User: What is the target, and where does the binder sit?

Expert: It is a Glycomyces protein of peptidase inhibitor family I36, or possibly one domain of it. The minibinder's first strand pairs with a target strand, beside a loop rich in threonine and alanine.

User: The target sequence is: MAVLLAAGALALPSPATAGGVNYTMSCDDWWSGVSTTNGDDYGETVRWRSRFTSCGEHYAWVNVYYSNSSGSGSTGKKRSTTAATVGNQVTVRFYRNGVDKSWHSGCSSGCHTEWTYA

The starting binder is: DDDDRRVRVTVEVFRDGRLVATVEIDEDDPDPDDGGRVRFVSARTDDGRRTYDAADFEGFTVDEVLARVLA

How do they meet?

Expert: Binder Arg6, Arg8, Thr10, Glu12 and Phe14 form backbone hydrogen bonds with target Tyr95, Arg93, Thr91, Gln89 and Gly87, respectively. All structures and effects on binding here are computed predictions, not measurements. Edited residues are always the binder's, and the partners they touch are the target's.

User: What about Asp3 to Tyr, Asp63 to Leu and Leu66 to Ile?

Expert: Loop residue Asp3 grazes Arg96. In the helix, Asp63 grazes Thr82 and Leu66 has no steady partner. The variant is expected to hurt. Its placement is uncertain, so contacts cannot say why.

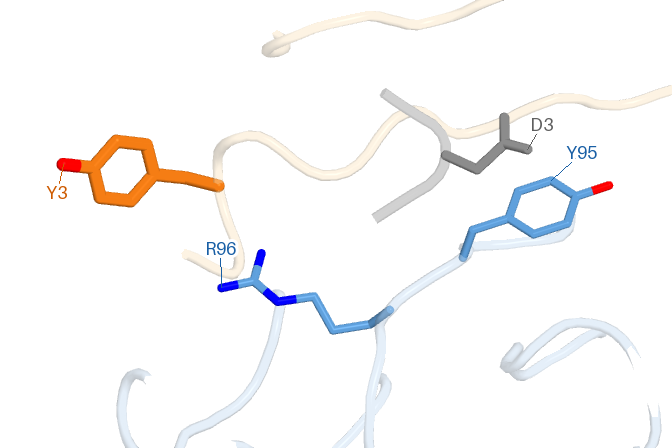
Asp3 to Tyr is overlaid near target Tyr95 and Arg96, with the old side chain gray, the new orange and the target blue. These views use one predicted model apiece and draw its polar contacts as dashes; the description keeps to bonds found in a majority of the models.

User: And Val7 to Thr, Val11 to Ala and Ile25 to Val?

Expert: Among these strand residues, Val7 rests on Phe94, Val11 skims Thr82, Asn88 and Gln89, and Ile25 skims Thr81. Together the edits are expected to hurt. No reliable pose emerges, though losing nonpolar surface may matter.

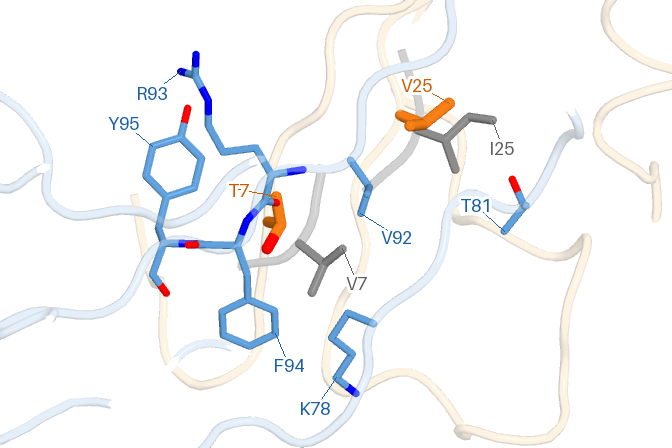
Val7 to Thr and Ile25 to Val are overlaid near target Thr81 and Phe94.

User: What about Glu27 to Gln?

Expert: Glu27, on the second strand, has no lasting target contact. This edit is expected to help, and the variant becomes the running best. Gln27 lies against Thr81 and hydrogen-bonds to its backbone, perhaps because an amide can donate a hydrogen bond where a carboxylate cannot.

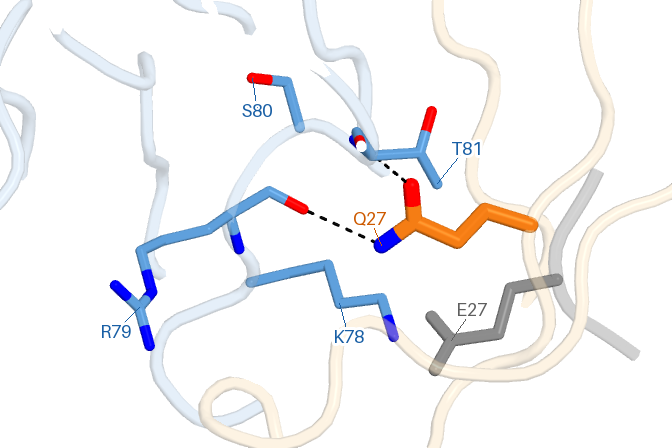
Glu27 to Gln appears beside target Ser80 and Thr81.

User: With Gln27 kept, what of Arg5 to Lys, Phe14 to Met and Asp29 to Thr?

Expert: Arg5 touches Arg96 despite their like charges, Phe14 leans on Trp48, and Asp29 brushes Lys78 and Phe94. This set is expected to hurt badly. The pose is unsettled; losing the aromatic pairing might contribute.

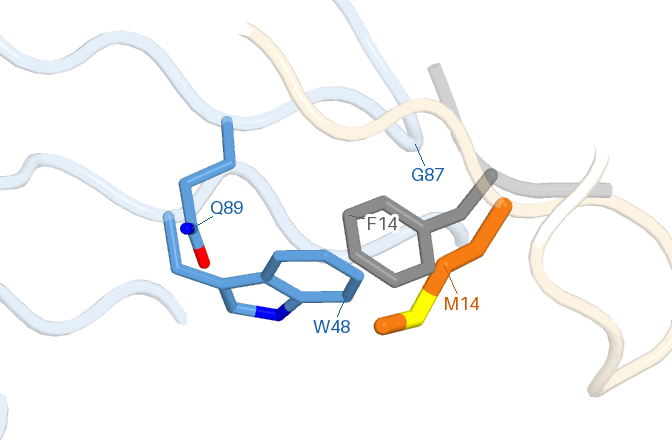
Phe14 to Met is overlaid near target Trp48.

User: Val11 to Gln, Pro32 to Gln and Val62 to Leu?

Expert: Val11 grazes Thr82, Gln89 and Val90, loop residue Pro32 grazes Lys77 and Arg79, and helical Val62 rests on Thr82. The combination is expected to hurt greatly, with no dependable pose to explain it.

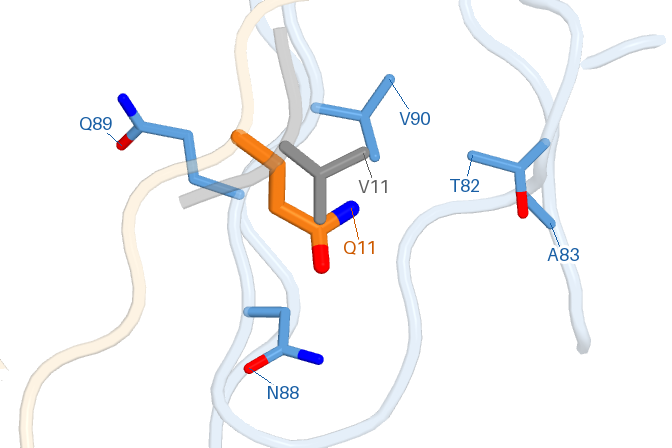
Val11 to Gln is overlaid near target Thr82, Gln89 and Val90.

User: What does Arg6 to His do?

Expert: Arg6 lies against Tyr95 as well as pairing with its backbone. Histidine is expected to hurt a great deal. The placement is unclear, but a shorter side chain may cover the tyrosine less well.

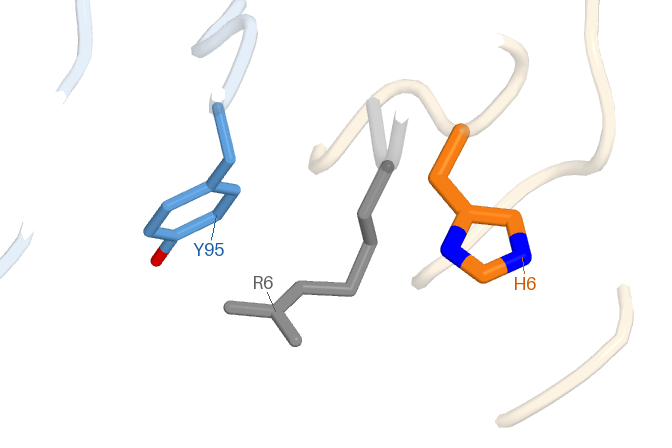
Arg6 to His is overlaid beside target Tyr95.

User: And Glu12 to Tyr, Gln27 to Gly and Pro32 to Gln?

Expert: Glu12 hydrogen-bonds to Gln89, Gln27 holds Thr81, and Pro32 skims Lys77 and Arg79. These edits are expected to hurt severely. No firm pose results, though glycine necessarily removes the amide at position 27.

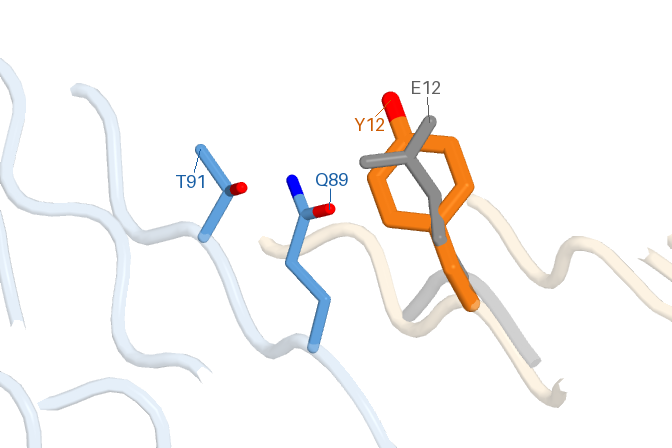
Glu12 to Tyr appears with target Gln89 and Thr91.

User: How about Arg8 to Gly, Val11 to Ile and Glu12 to Asn?

Expert: Arg8 and Glu12 pair with Arg93 and Gln89, while Val11 makes only glancing contacts. The variant is expected to hurt substantially. It cannot be placed reliably; glycine's flexibility may loosen the strand.

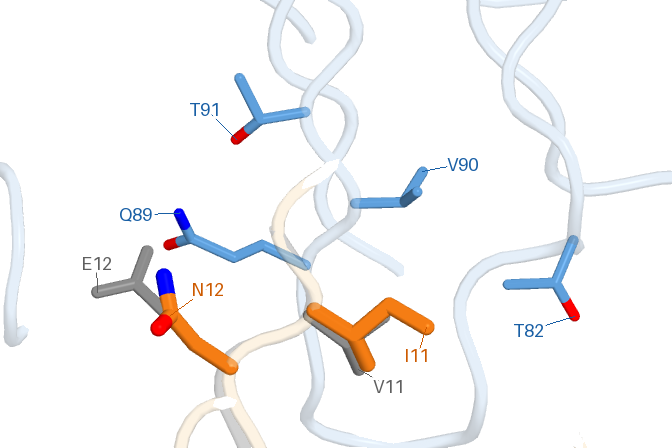
Glu12 to Asn and Val11 to Ile appear near target Gln89 and Val90.

User: Asp1 to Met?

Expert: Asp1, at the binder's tip, hydrogen-bonds to target Ser70. Replacing it is expected to hurt badly. Methionine's side chain is poorly suited to such a bond, but without a trustworthy pose that explanation is tentative.

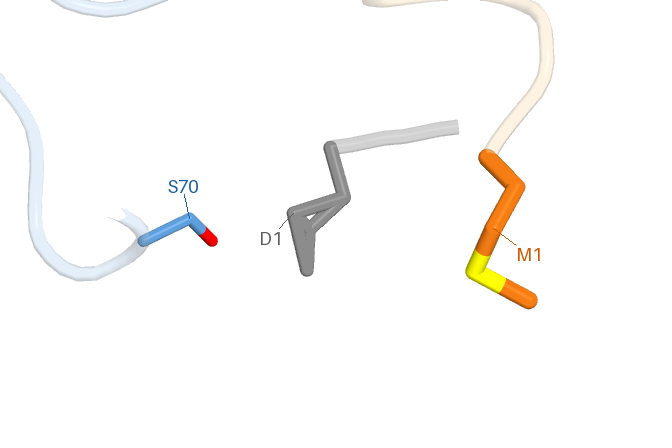
Asp1 to Met is overlaid near target Ser70.

User: What about Thr10 to Ile?

Expert: Thr10 pairs with the backbone of Thr91. The edit is expected to hurt greatly. The pose becomes uncertain, and since both residues suit strands, the cause is unclear.

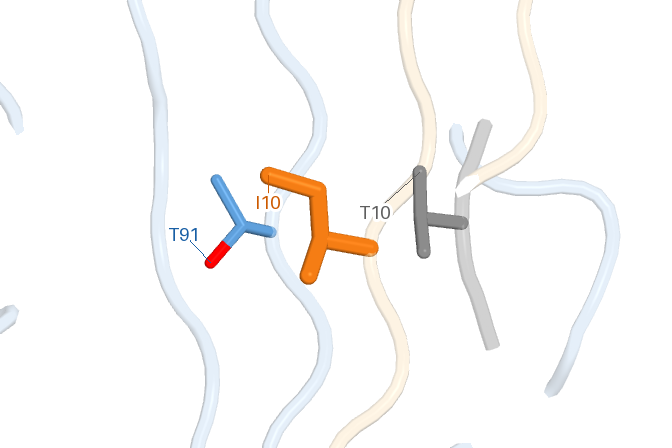
Thr10 to Ile appears beside target Thr91.

User: And Val7 to Met, Val9 to Ile and Glu12 to Asn?

Expert: Val7 touches Phe94, Val9 touches Ser80 and Val92, and Glu12 bonds to Gln89. This trio is expected to help and joins Gln27 in the running best. Met7 reaches Val92 as well as Phe94, Ile9 retains both partners, and Asn12 keeps the bonds to Gln89 while nestling against it. Binder Phe14 gains a backbone bond to Asn88, although Gln27 loses its packing against Thr81. Larger nonpolar side chains may fill the interface better, but no edit is isolated.

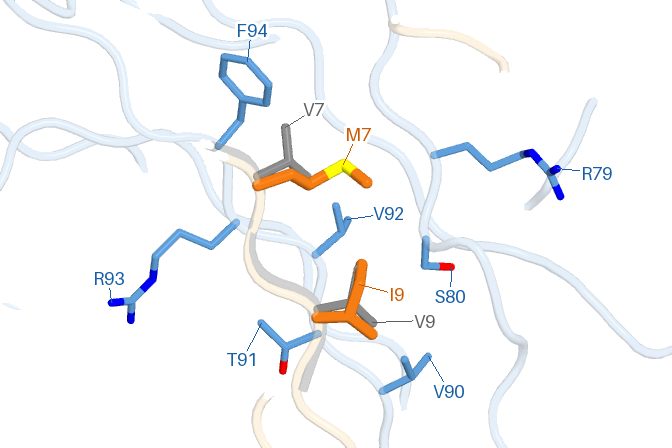
Val9 to Ile and Val7 to Met appear with target Ser80, Val92 and Phe94.

User: From there, Thr10 to Ile, Val11 to Tyr and Val38 to Ile?

Expert: Thr10 pairs with Thr91, Val11 still only brushes Thr82, Gln89 and Val90, and loop residue Val38 has no steady partner. The variant is expected to help greatly, so all three edits enter the running best. Tyr11 lies against Thr82, Asn88 and Val90 and hydrogen-bonds to Thr85, including its backbone. Ile10 adds packing against Thr91, while Ile38 remains without a partner. Binder Asp29 switches its salt bridge from Lys78 to Arg96.

Tyrosine's ring and hydroxyl plausibly suit the reach to the threonine-rich loop, though credit cannot be separated. Ile10 alone is expected to hurt in the earlier background, so its effect seems to depend on its neighbors.

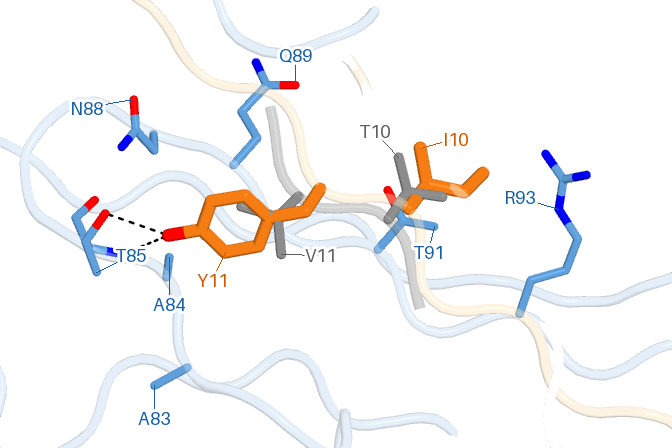
Val11 to Tyr and Thr10 to Ile appear with target Thr85, Asn88 and Thr91.

User: What does Arg8 to Gln do?

Expert: Arg8 pairs with Arg93, close to its like charge, and both touches and hydrogen-bonds to Tyr95. Glutamine is expected to hurt. It keeps those bonds and adds one to Arg93, but binder Met7 loses Thr81 and Tyr11 loses Thr82. Those losses may outweigh any relief of repulsion.

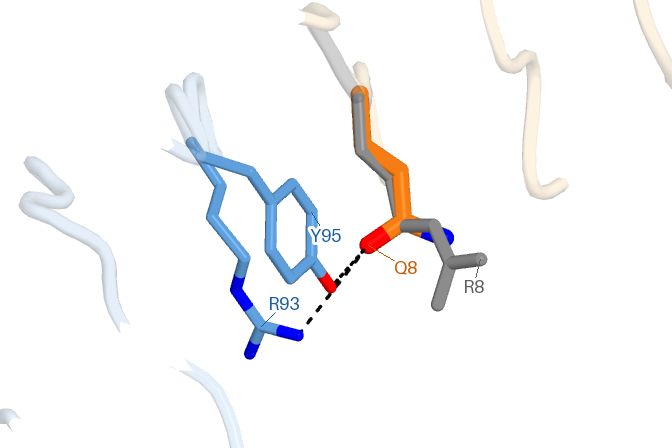
Arg8 to Gln appears with target Arg93 and Tyr95.

User: Gln27 to Ser?

Expert: Gln27 hydrogen-bonds to Thr81. Shortening it is expected to hurt severely. Ser27 makes no lasting contact, binder Met7 loses Thr81, and Tyr11 loses its bond to the Thr85 backbone. Serine probably lacks the reach.

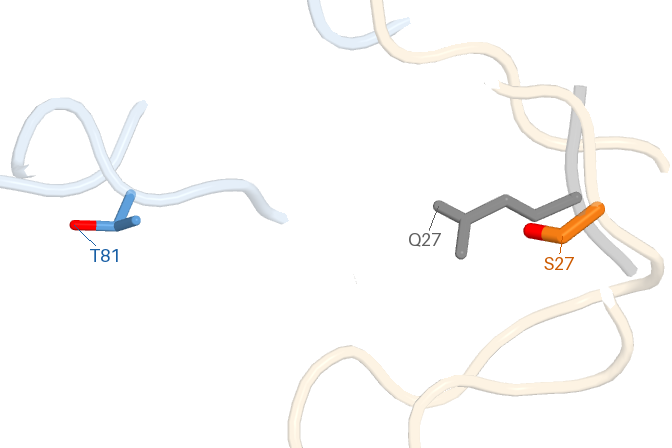
Gln27 to Ser appears beside target Thr81.

User: How about Ile10 to Val, Val13 to Glu and Asp29 to Tyr?

Expert: Ile10 rests on Thr91, Val13 grazes Asn88, and Asp29 forms a salt bridge with Arg96. Together these are expected to hurt badly. Val10 retains only backbone pairing, Glu13 meets Thr85, and Tyr29 contacts target Tyr66, Phe94 and Asn97. The binder shifts, and its new contacts apparently fail to repay the lost packing and salt bridge.

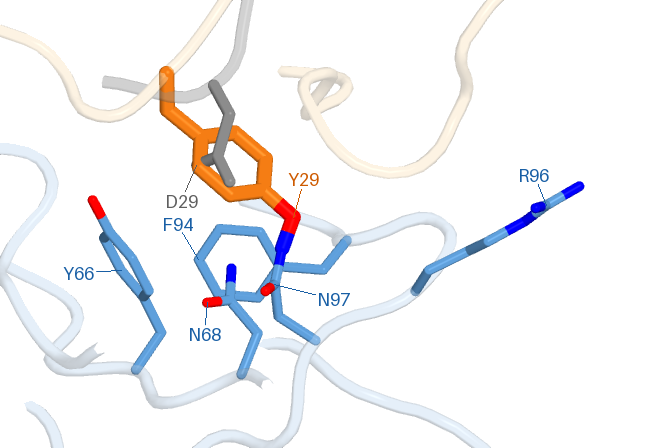
Asp29 to Tyr is overlaid near target Tyr66, Phe94, Arg96 and Asn97.

User: And Met7 to Leu, Ile10 to Met and Asn12 to Thr?

Expert: Met7 touches Thr81, Val92 and Phe94, while Ile10 and Asn12 pair with Thr91 and Gln89. This variant is expected to hurt greatly. Leu7 keeps only Phe94, Met10 pairs with Arg93, Thr12 bonds to Thr91, and binder Tyr11 loses its bonds to Thr85. The strand appears to slip two residues along the target.

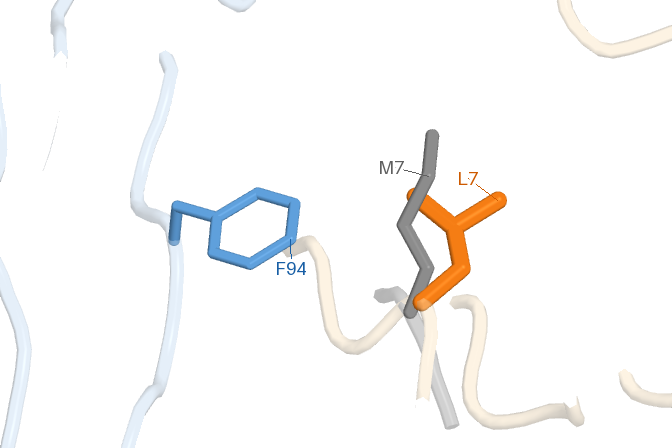
Met7 to Leu is overlaid beside target Phe94.

User: Which design is best overall?

Expert: It carries Met7, Ile9, Ile10, Tyr11, Asn12, Gln27 and Ile38. Its interface is confidently modelled, and it is predicted to bind far better than the start.

Its sequence is: DDDDRRMRIIYNVFRDGRLVATVEIDQDDPDPDDGGRIRFVSARTDDGRRTYDAADFEGFTVDEVLARVLA

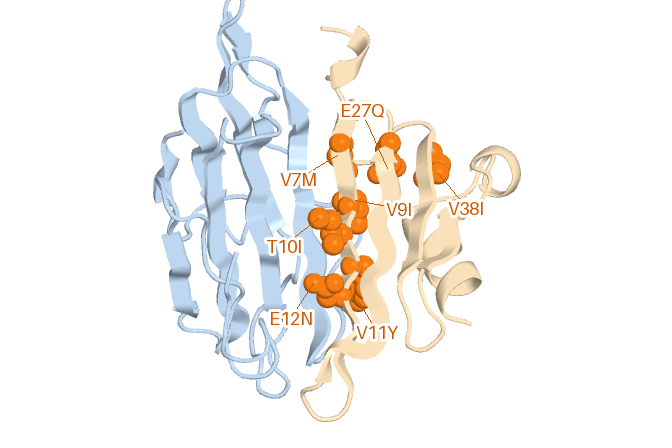
The final complex shows the target pale blue, the binder pale orange and the changed side chains as orange spheres.

User: What does this target want from a binder?

Expert: The predictions favor a strand paired along target Gln89 through Tyr95. On the binder, they favor nonpolar Met7 and Ile9 around target Val92, tyrosine at 11 reaching Thr85, a hydrogen-bonding residue at 12 for Gln89, an aromatic at 14 against Trp48, and arginines at 6 and 8 over Tyr95. Beyond that strand, they favor a long amide at 27 for Thr81, and the best model has binder Asp29 and Asp31 pairing with target Arg96 and Lys78, with helical Val62 against Thr81 and Thr82.

They disfavor methionine at 1, histidine at 6, glutamine at 8, serine at 27, isoleucine at 10 without the accompanying edits, and combinations that shift the strand pairing.